A nanobody against a heavy-metal-associated domain

The surface this nanobody covers is a patch of beta strands and neighbouring loops, including the C-terminal tail, on a heavy-metal-associated domain-containing protein from Erysipelotrichaceae. It mixes exposed hydrophobic side chains with charged ones. All structures and binding outcomes here are computed predictions, and none comes from an experiment.

Target sequence: MKKILQLRGMMCSCCEVRVANCLRNVPGVSDAGADFHTNQAWIMCIPETSEADLKEAVRQAGYELISIKDPVFH

Starting nanobody: DVQLVESGGGLVNPGGSLRLSCAASGRTERLNAMGWFRQAPGKEREFVVAINVVFESDDAVSLEGRFTISRDNAKNTVYLQINSLRPEDTAVYYCASTTGSNYRLIELPSSVDYWGQGTLVTVSS

Backbone model:
Amino acid sequence: MKKILQLRGMMCSCCEVRVANCLRNVPGVSDAGADFHTNQAWIMCIPETSEADLKEAVRQAGYELISIKDPVFH
Amino acid sequence: DVQLVESGGGLVNPGGSLRLSCAASGRTERLNAMGWFRQAPGKEREFVVAINVVFESDDAVSLEGRFTISRDNAKNTVYLQINSLRPEDTAVYYCASTTGSNYRLIELPSSVDYWGQGTLVTVSS
Repeated sequence: MKKILQLRGMMCSCCEVRVANCLRNVPGVSDAGADFHTNQAWIMCIPETSEADLKEAVRQAGYELISIKDPVFH
Repeated sequence: DVQLVESGGGLVNPGGSLRLSCAASGRTERLNAMGWFRQAPGKEREFVVAINVVFESDDAVSLEGRFTISRDNAKNTVYLQINSLRPEDTAVYYCASTTGSNYRLIELPSSVDYWGQGTLVTVSS
């Protein structure tokens, strides 16, 4: 499934790589990408993926997870 | 496993306008961006415009003022509005989509994962 993460703190394209890499290391996440212009990320994950693990991964990358939502194309 | 179907091409007079549609179907949850390329006779396929299909706030790639992209999220569809048409706009217009993590790279044909069959736009001279 795909989930959208609203973040705070990404300021450049290098932040996108750091966030995506940290998210890919979360158990249950198979792929990720980020966009600093909107301060959002997407993940491909299994339903059992822990929101707490996502929040901690984003925090350790130096950013903040604000909310999780569904993608606009279904 | 993703299909893109373009529509809306045709013959138009110089200075006219045209709206192209591209509907995505199949495993559309894999897509991160959609956009448009065009290929004029004897030329290379060139990027026109793209938009993300993932985030609520759309940050459409900045367009030269005659080309505007929009999306209808309920229909998994993007539109290309072409205004002030010129004879040099005559081309086959292709819908493109990418599953790539850096969806802004959709500007590169090699980064496109799915292409439509194209729709012909002819501007009379």

Numbering runs sequentially along each chain, without an antibody scheme. At the start, the binder's CDR1 loop meets the target's Lys2 and Trp42, CDR2 lies across the strands and tail, and CDR3 reaches the target's Asp35 and His37. Each step makes substitutions in the template, meaning the best design so far.

Carrying Arg30Gly/Glu56Pro, the binder is probably weaker than the template. Arg30, in CDR1, only grazes the target's Lys2, but Glu56, in CDR2, forms a salt bridge with the target's Lys69 and rests against its Val72. The variant has no reliable pose. Proline removes that charge and restricts the backbone, while glycine loosens it, so either could be responsible.

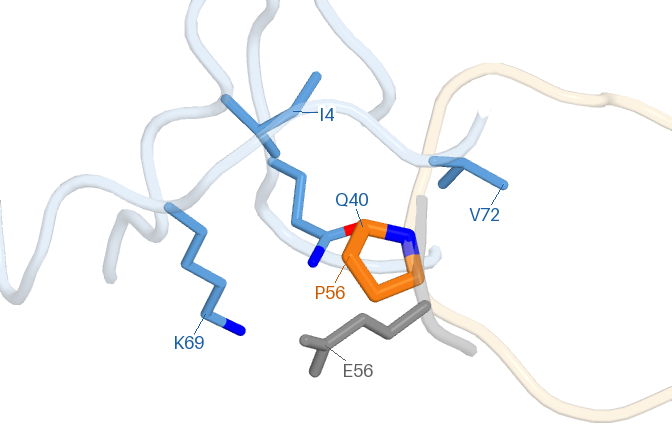
Glu56Pro near the target's Ile4, Gln40, Lys69 and Val72, with the old side chain gray, the new one orange and target residues blue. Throughout, dashed lines are the polar contacts of just the one model drawn; only those that persist from model to model count as bonds in the text.

The predicted verdict on Arg30Ser/Phe55Trp is neutral for binding. Serine brushes the target's Lys2 much as arginine does. In CDR2, tryptophan keeps phenylalanine's contacts with the target's Ile4, Asp35, Gln40 and Ala41 and adds Trp42. There appears to be room for a larger ring, but the template stays.

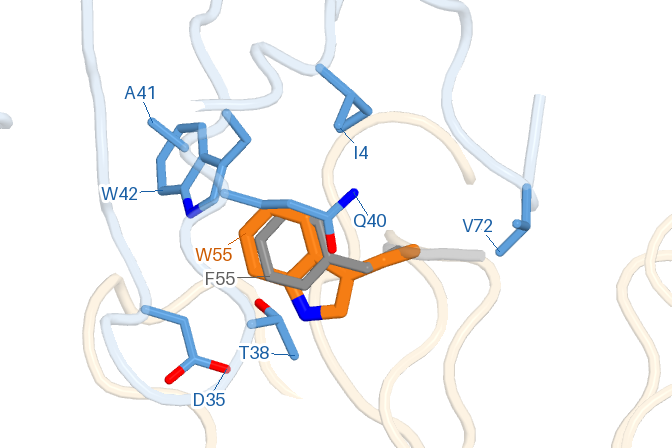
Phe55Trp beside the target's Ile4, Asp35, Gln40, Ala41 and Trp42.

Predicted affinity declines with Leu31Gln/Val54Trp. In the template, Leu31 hydrogen bonds through its backbone to the target's Lys2, while Val54 touches the target's Ile4 and pairs backbones with its Val72. No convincing complex emerges. Tryptophan may be too bulky beside that pairing, though the glutamine could also matter.

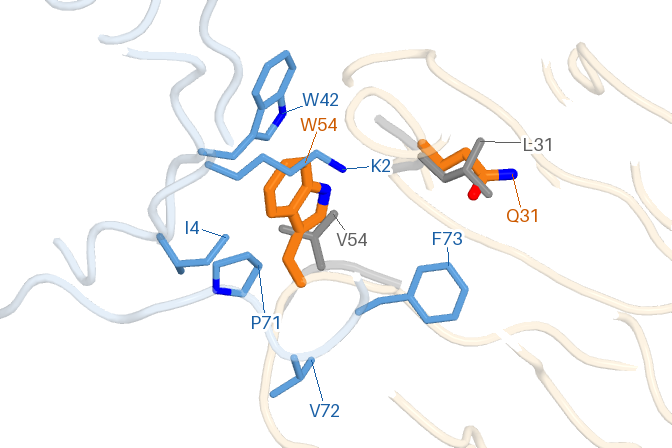
Leu31Gln/Val54Trp with the target's Lys2, Ile4, Trp42 and Val72.

With Asn32Tyr, the modelled association seems to hold. This CDR1 position trades a hydrogen bond to the target's Lys2 for packing against it, and still touches its Trp42. Elsewhere, the binder's Phe55 gains contact with that tryptophan and its Arg104 lets go of the target's His37. Gains and losses may cancel, and the template is unchanged.

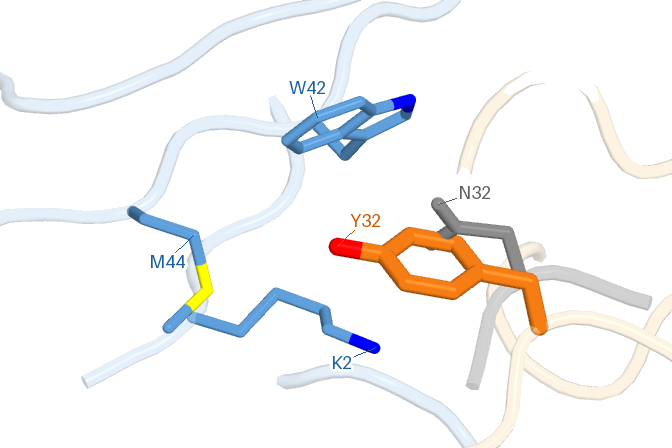
Asn32Tyr next to the target's Lys2, Trp42 and Met44.

Phe55Lys/Tyr103His probably makes a weaker binder. Lysine puts a flexible, charged chain where a ring covers the target's strands, and histidine shortens a CDR3 side chain that hydrogen bonds to and leans on the target's Asp35. The variant cannot be placed with confidence, so the two effects remain entangled.

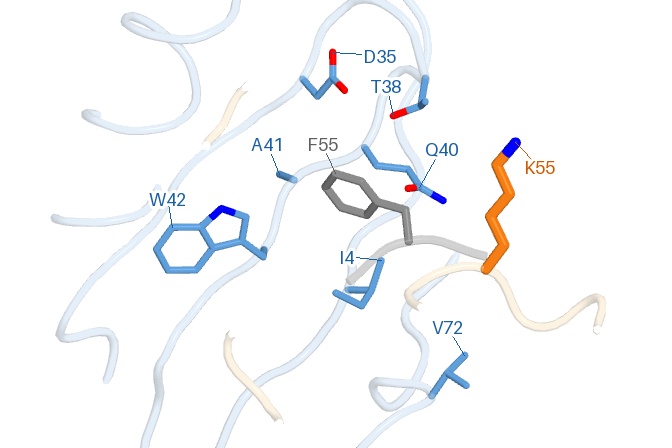
Phe55Lys among the target's Ile4, Asp35, Gln40 and Trp42.

Leu31Arg/Asn32Phe/Tyr103Asn is predicted to destabilize binding, and leaves the pose uncertain. Arginine brings positive charge near the target's Lys2, and phenylalanine cannot make Asn32's hydrogen bond to it. Tyrosine is tolerated at 32, however, which points tentatively to the arginine or to losing the ring over the target's Asp35.

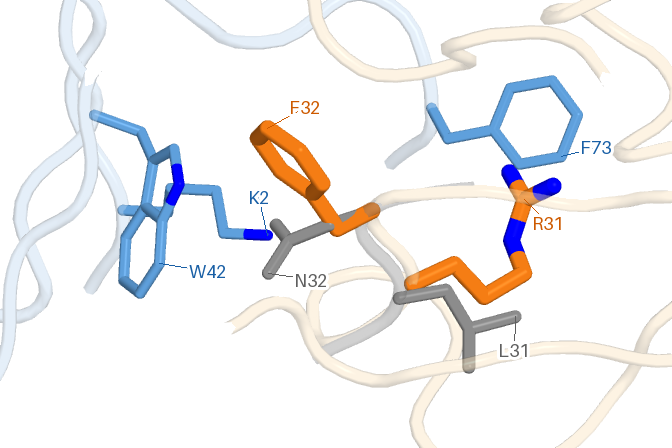
Leu31Arg/Asn32Phe laid onto the template's pose, with the target's Lys2, Trp42 and Phe73.

For Glu56Tyr, computed affinity shows a large improvement. The salt bridge to the target's Lys69 goes, but tyrosine lies against the target's Ile4, Lys69, Asp70 and Val72. It hydrogen bonds to the backbone of Asp70, and through its own backbone to the target's Gln40. The binder's Val54 and Phe55 gain contact with the target's Trp42, while Phe55 leaves Ile4. A ring with a polar tip likely suits this partly greasy spot better than an exposed charge. This variant becomes the template.

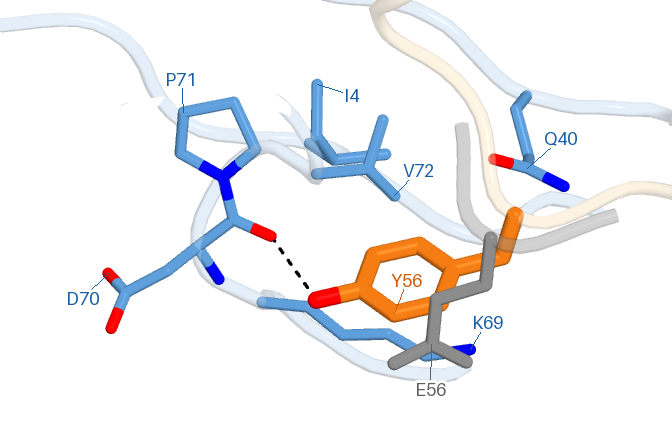
Glu56Tyr with the target's Ile4, Gln40, Lys69, Asp70 and Val72.

With Phe55Val/Tyr56Asp/Tyr103Gln, the modelled association seems to deteriorate sharply. The rings covering the target's strands, its tail and its Asp35 all give way to smaller side chains, and no dependable pose remains. Lost packing is a plausible cause, though it cannot be assigned to one position.

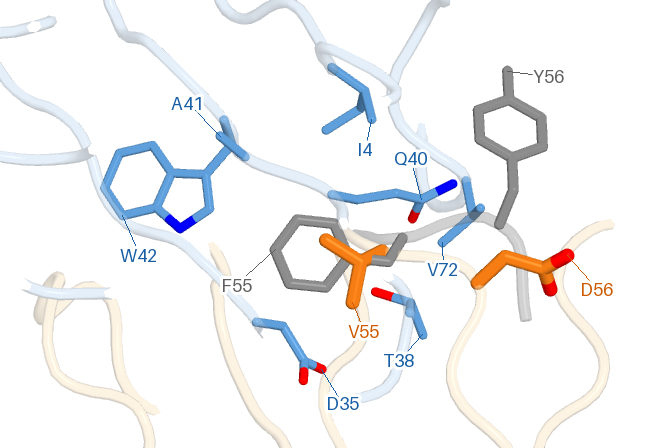
Phe55Val/Tyr56Asp near the target's Ile4, Asp35, Gln40, Trp42 and Val72.

Carrying Asn102Tyr, the binder is probably much weaker. Neither residue makes steady contact with the target from this CDR3 position. The binder's Phe55 regains the target's Ile4, but its Arg104 loses the salt bridge to the target's Asp35. In this template, the ring may disturb the loop without finding a partner.

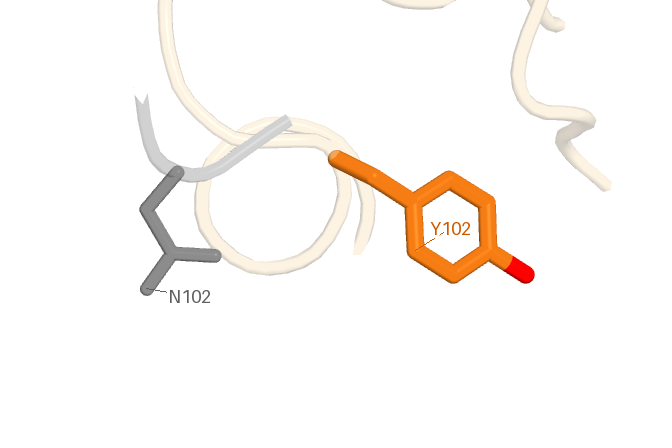
Asn102Tyr, with the old binder laid onto the new pose and no target residue close enough to draw.

The prediction for Met34Trp/Phe55Leu is strongly destabilizing, with no trustworthy pose. The binder's Met34 sits against the target's Phe73, where rigid tryptophan may not fit. Leucine stays hydrophobic at 55 but lacks the flat face that spans the target's Ala34, Asp35, Gln40, Ala41 and Trp42.

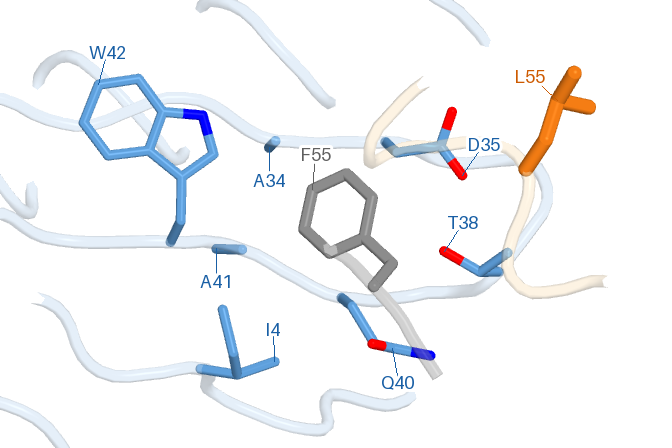
Phe55Leu laid onto the template's pose, with the target's Ala34, Asp35, Gln40, Ala41 and Trp42.

Expected affinity falls steeply with Thr28Asp/Arg30Ser/Val53Tyr. In the template, Thr28 hydrogen bonds to the backbone of the target's His74, Arg30 skims its Lys2, and Val53 nestles against its Phe73. The variant finds no settled pose. Serine at 30 has already appeared in a neutral pair, so suspicion falls on aspartate, which cannot donate that bond, or on crowding by tyrosine.

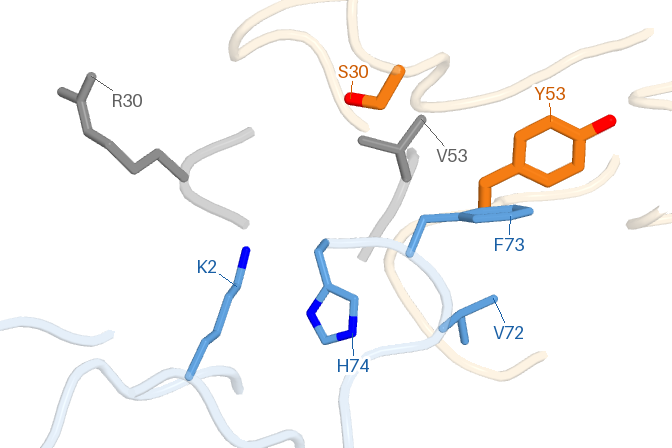
Arg30Ser/Val53Tyr with the target's Lys2, Val72, Phe73 and His74.

With Val54Ile/Ser101Pro/Tyr103Trp, the modelled association seems to improve. Isoleucine keeps valine's contact with the target's Trp42, exchanges its Lys2 for Pro71, and pairs backbones with its Val72. The binder's Phe55 picks up the target's Ile4 again. In CDR3, proline, like serine, only skirts the strands, and tryptophan gives up the hydrogen bond to the target's Asp35. A snugger fit at 54 or a stiffer CDR3 could explain the gain, but neither is isolated. All three substitutions carry forward.

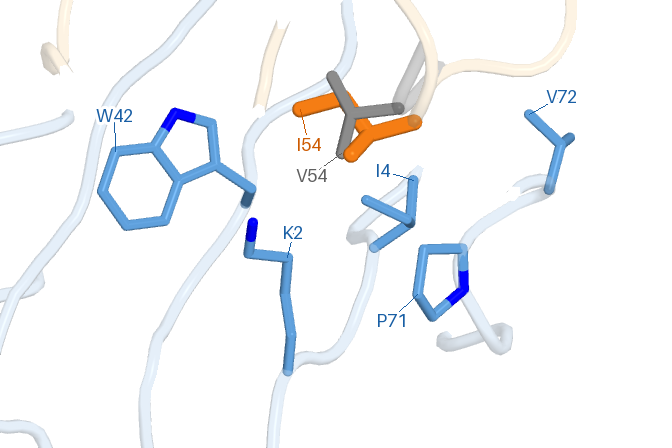
Val54Ile among the target's Lys2, Ile4, Trp42, Pro71 and Val72.

Carrying Ser111Ala, the binder is probably no stronger or weaker. This CDR3 position has no lasting target contact before or after, so its hydroxyl appears dispensable. The template keeps serine.

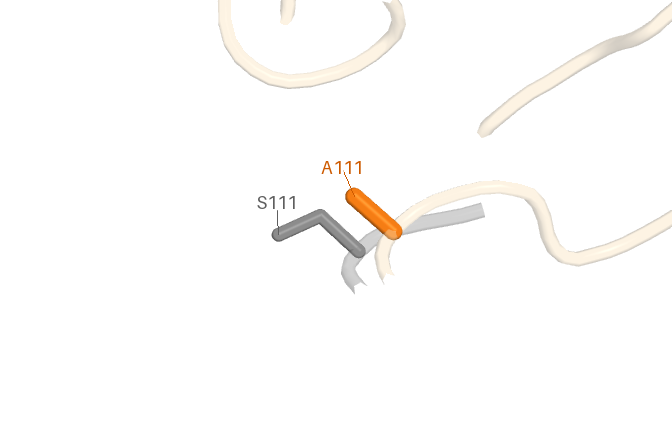
Ser111Ala, with no target residue near enough to draw.

Asn102Tyr/Leu105Asp is predicted to be strongly stabilizing. Where asparagine made no steady contact, tyrosine now lies on Glu16, Val17 and Ala20 in a target helix. The binder's Pro101 pairs backbones with the target's Ala34, and its Trp103 settles onto the target's Asp35. Position 105 stays off the target either way. Since Asn102Tyr alone fared badly earlier, the ring presumably needs a loop shaped by Asp105, the previously adopted substitutions, or both. The pair enters the template.

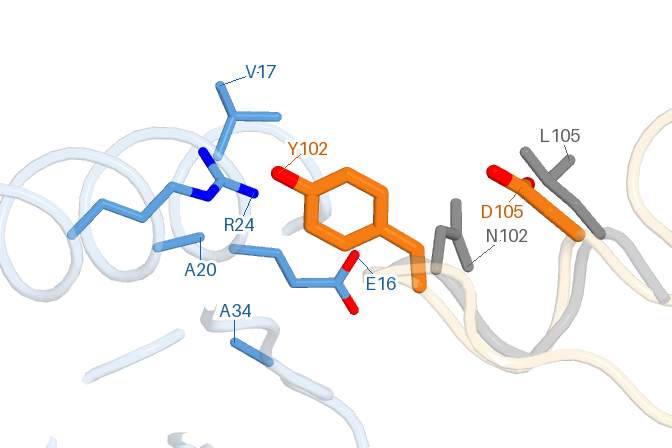
Asn102Tyr/Leu105Asp with the target's Glu16, Val17, Ala20, Arg24 and Ala34.

Computed affinity drops with Tyr102Ala. The helix contacts vanish, as does the backbone bond between the binder's Pro101 and the target's Ala34. New contacts, from the binder's Arg30 to the target's Lys2 and from its Arg71 to the target's Phe73, apparently do not compensate. This single substitution shows the tyrosine contributing in the current loop.

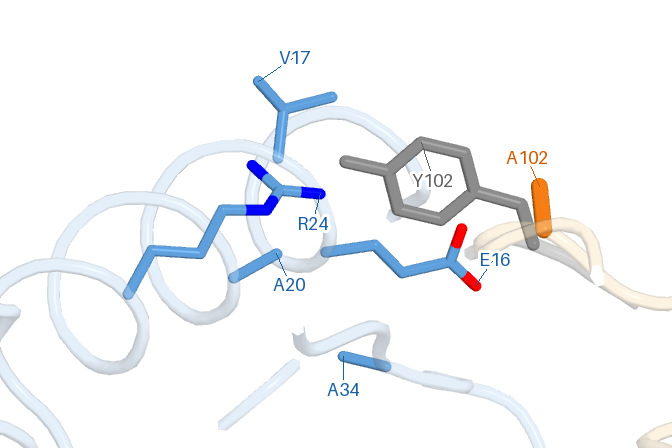
Tyr102Ala opposite the target's Glu16, Val17 and Ala20.

With Ile54Val/Phe55Tyr/Arg104Asn, the modelled association seems to weaken greatly, and the pose is unresolved. Valine trims the side chain against the target's Ile4, Trp42 and Pro71, and tyrosine adds a hydroxyl to the ring on the strands. Asparagine cannot replace Arg104's salt bridge to the target's Asp35 and may not reach its His37. Valine served in earlier templates, so the other two are likelier causes.

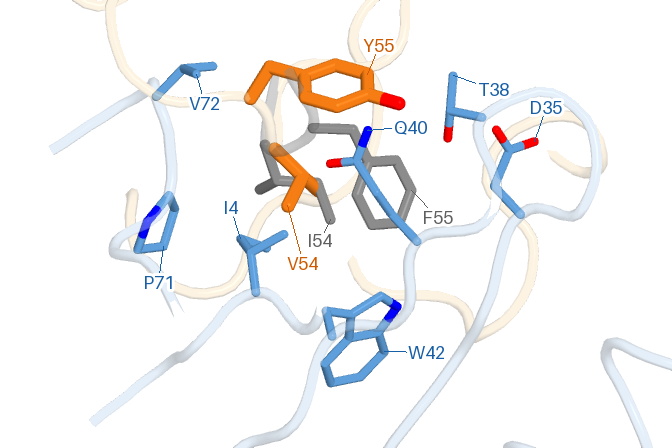
Ile54Val/Phe55Tyr laid onto the template's pose, with the target's Ile4, Asp35, Gln40, Trp42 and Pro71.

Arg30Lys probably binds about as well as the template, which is retained. Both side chains are positive and sit at the margin of the interface, scarcely meeting the target's Lys2.

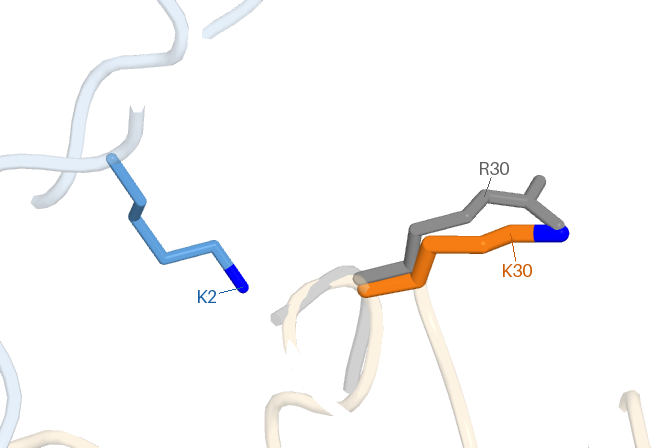
Arg30Lys beside the target's Lys2.

The computed verdict on Gly100Pro/Arg104Leu is heavily destabilizing, without a credible pose. Gly100 lightly touches the target's Trp42, and a proline directly before Pro101 could force CDR3 out of shape. Leucine can form neither the salt bridge to the target's Asp35 nor the hydrogen bond to its His37.

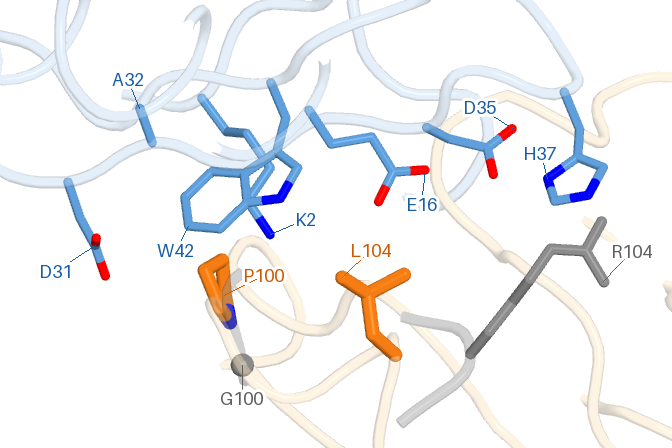
Gly100Pro/Arg104Leu laid onto the template's pose, with the target's Asp35, His37 and Trp42.

Tyr102Ser brings a decline in predicted affinity. Serine keeps only a glancing contact with the target's Glu16, and the binder's Pro101 again loses its bond to the target's Ala34. As with alanine, the side chain seems too short to cover the helix, and a hydroxyl alone does not replace the ring.

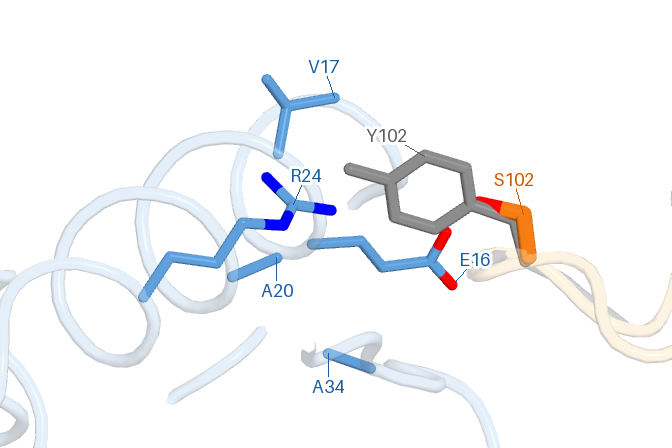
Tyr102Ser facing the target's Glu16, Val17 and Ala20.

The best design overall carries Val54Ile/Glu56Tyr/Ser101Pro/Asn102Tyr/Tyr103Trp/Leu105Asp. It has a confidently modelled interface and is predicted to bind far better than the start.

Final nanobody: DVQLVESGGGLVNPGGSLRLSCAASGRTERLNAMGWFRQAPGKEREFVVAINVIFYSDDAVSLEGRFTISRDNAKNTVYLQINSLRPEDTAVYYCASTTGPYWRDIELPSSVDYWGQGTLVTVSS

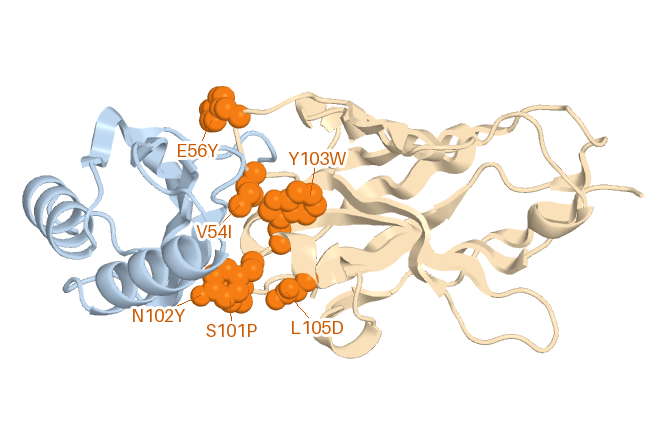
The whole final complex, with the target pale blue, the binder pale orange and side chains that differ from the start as orange spheres.

On this target, the predictions favor aromatic rings supported by backbone hydrogen bonds. In CDR2, that means compact hydrophobic residues at 53 and 54 along the target's Val72 and Phe73, phenylalanine or tryptophan at 55 over the strands, and tyrosine at 56 by the target's Lys69 and Asp70. In CDR3, they favor an aromatic at 103 and arginine at 104 around the target's Asp35 and His37. Tyrosine at 102 adds the helix, though it does so only in the design that also has Pro101 and Asp105. Binder positions 30 and 111 tolerate modest changes.

The predictions argue against shrinking the rings at 55, 56, 102 and 103, putting bulky residues at 34, 53 or 54, or removing the charge at 104. Apart from position 102, those warnings rest on combined substitutions and are less certain.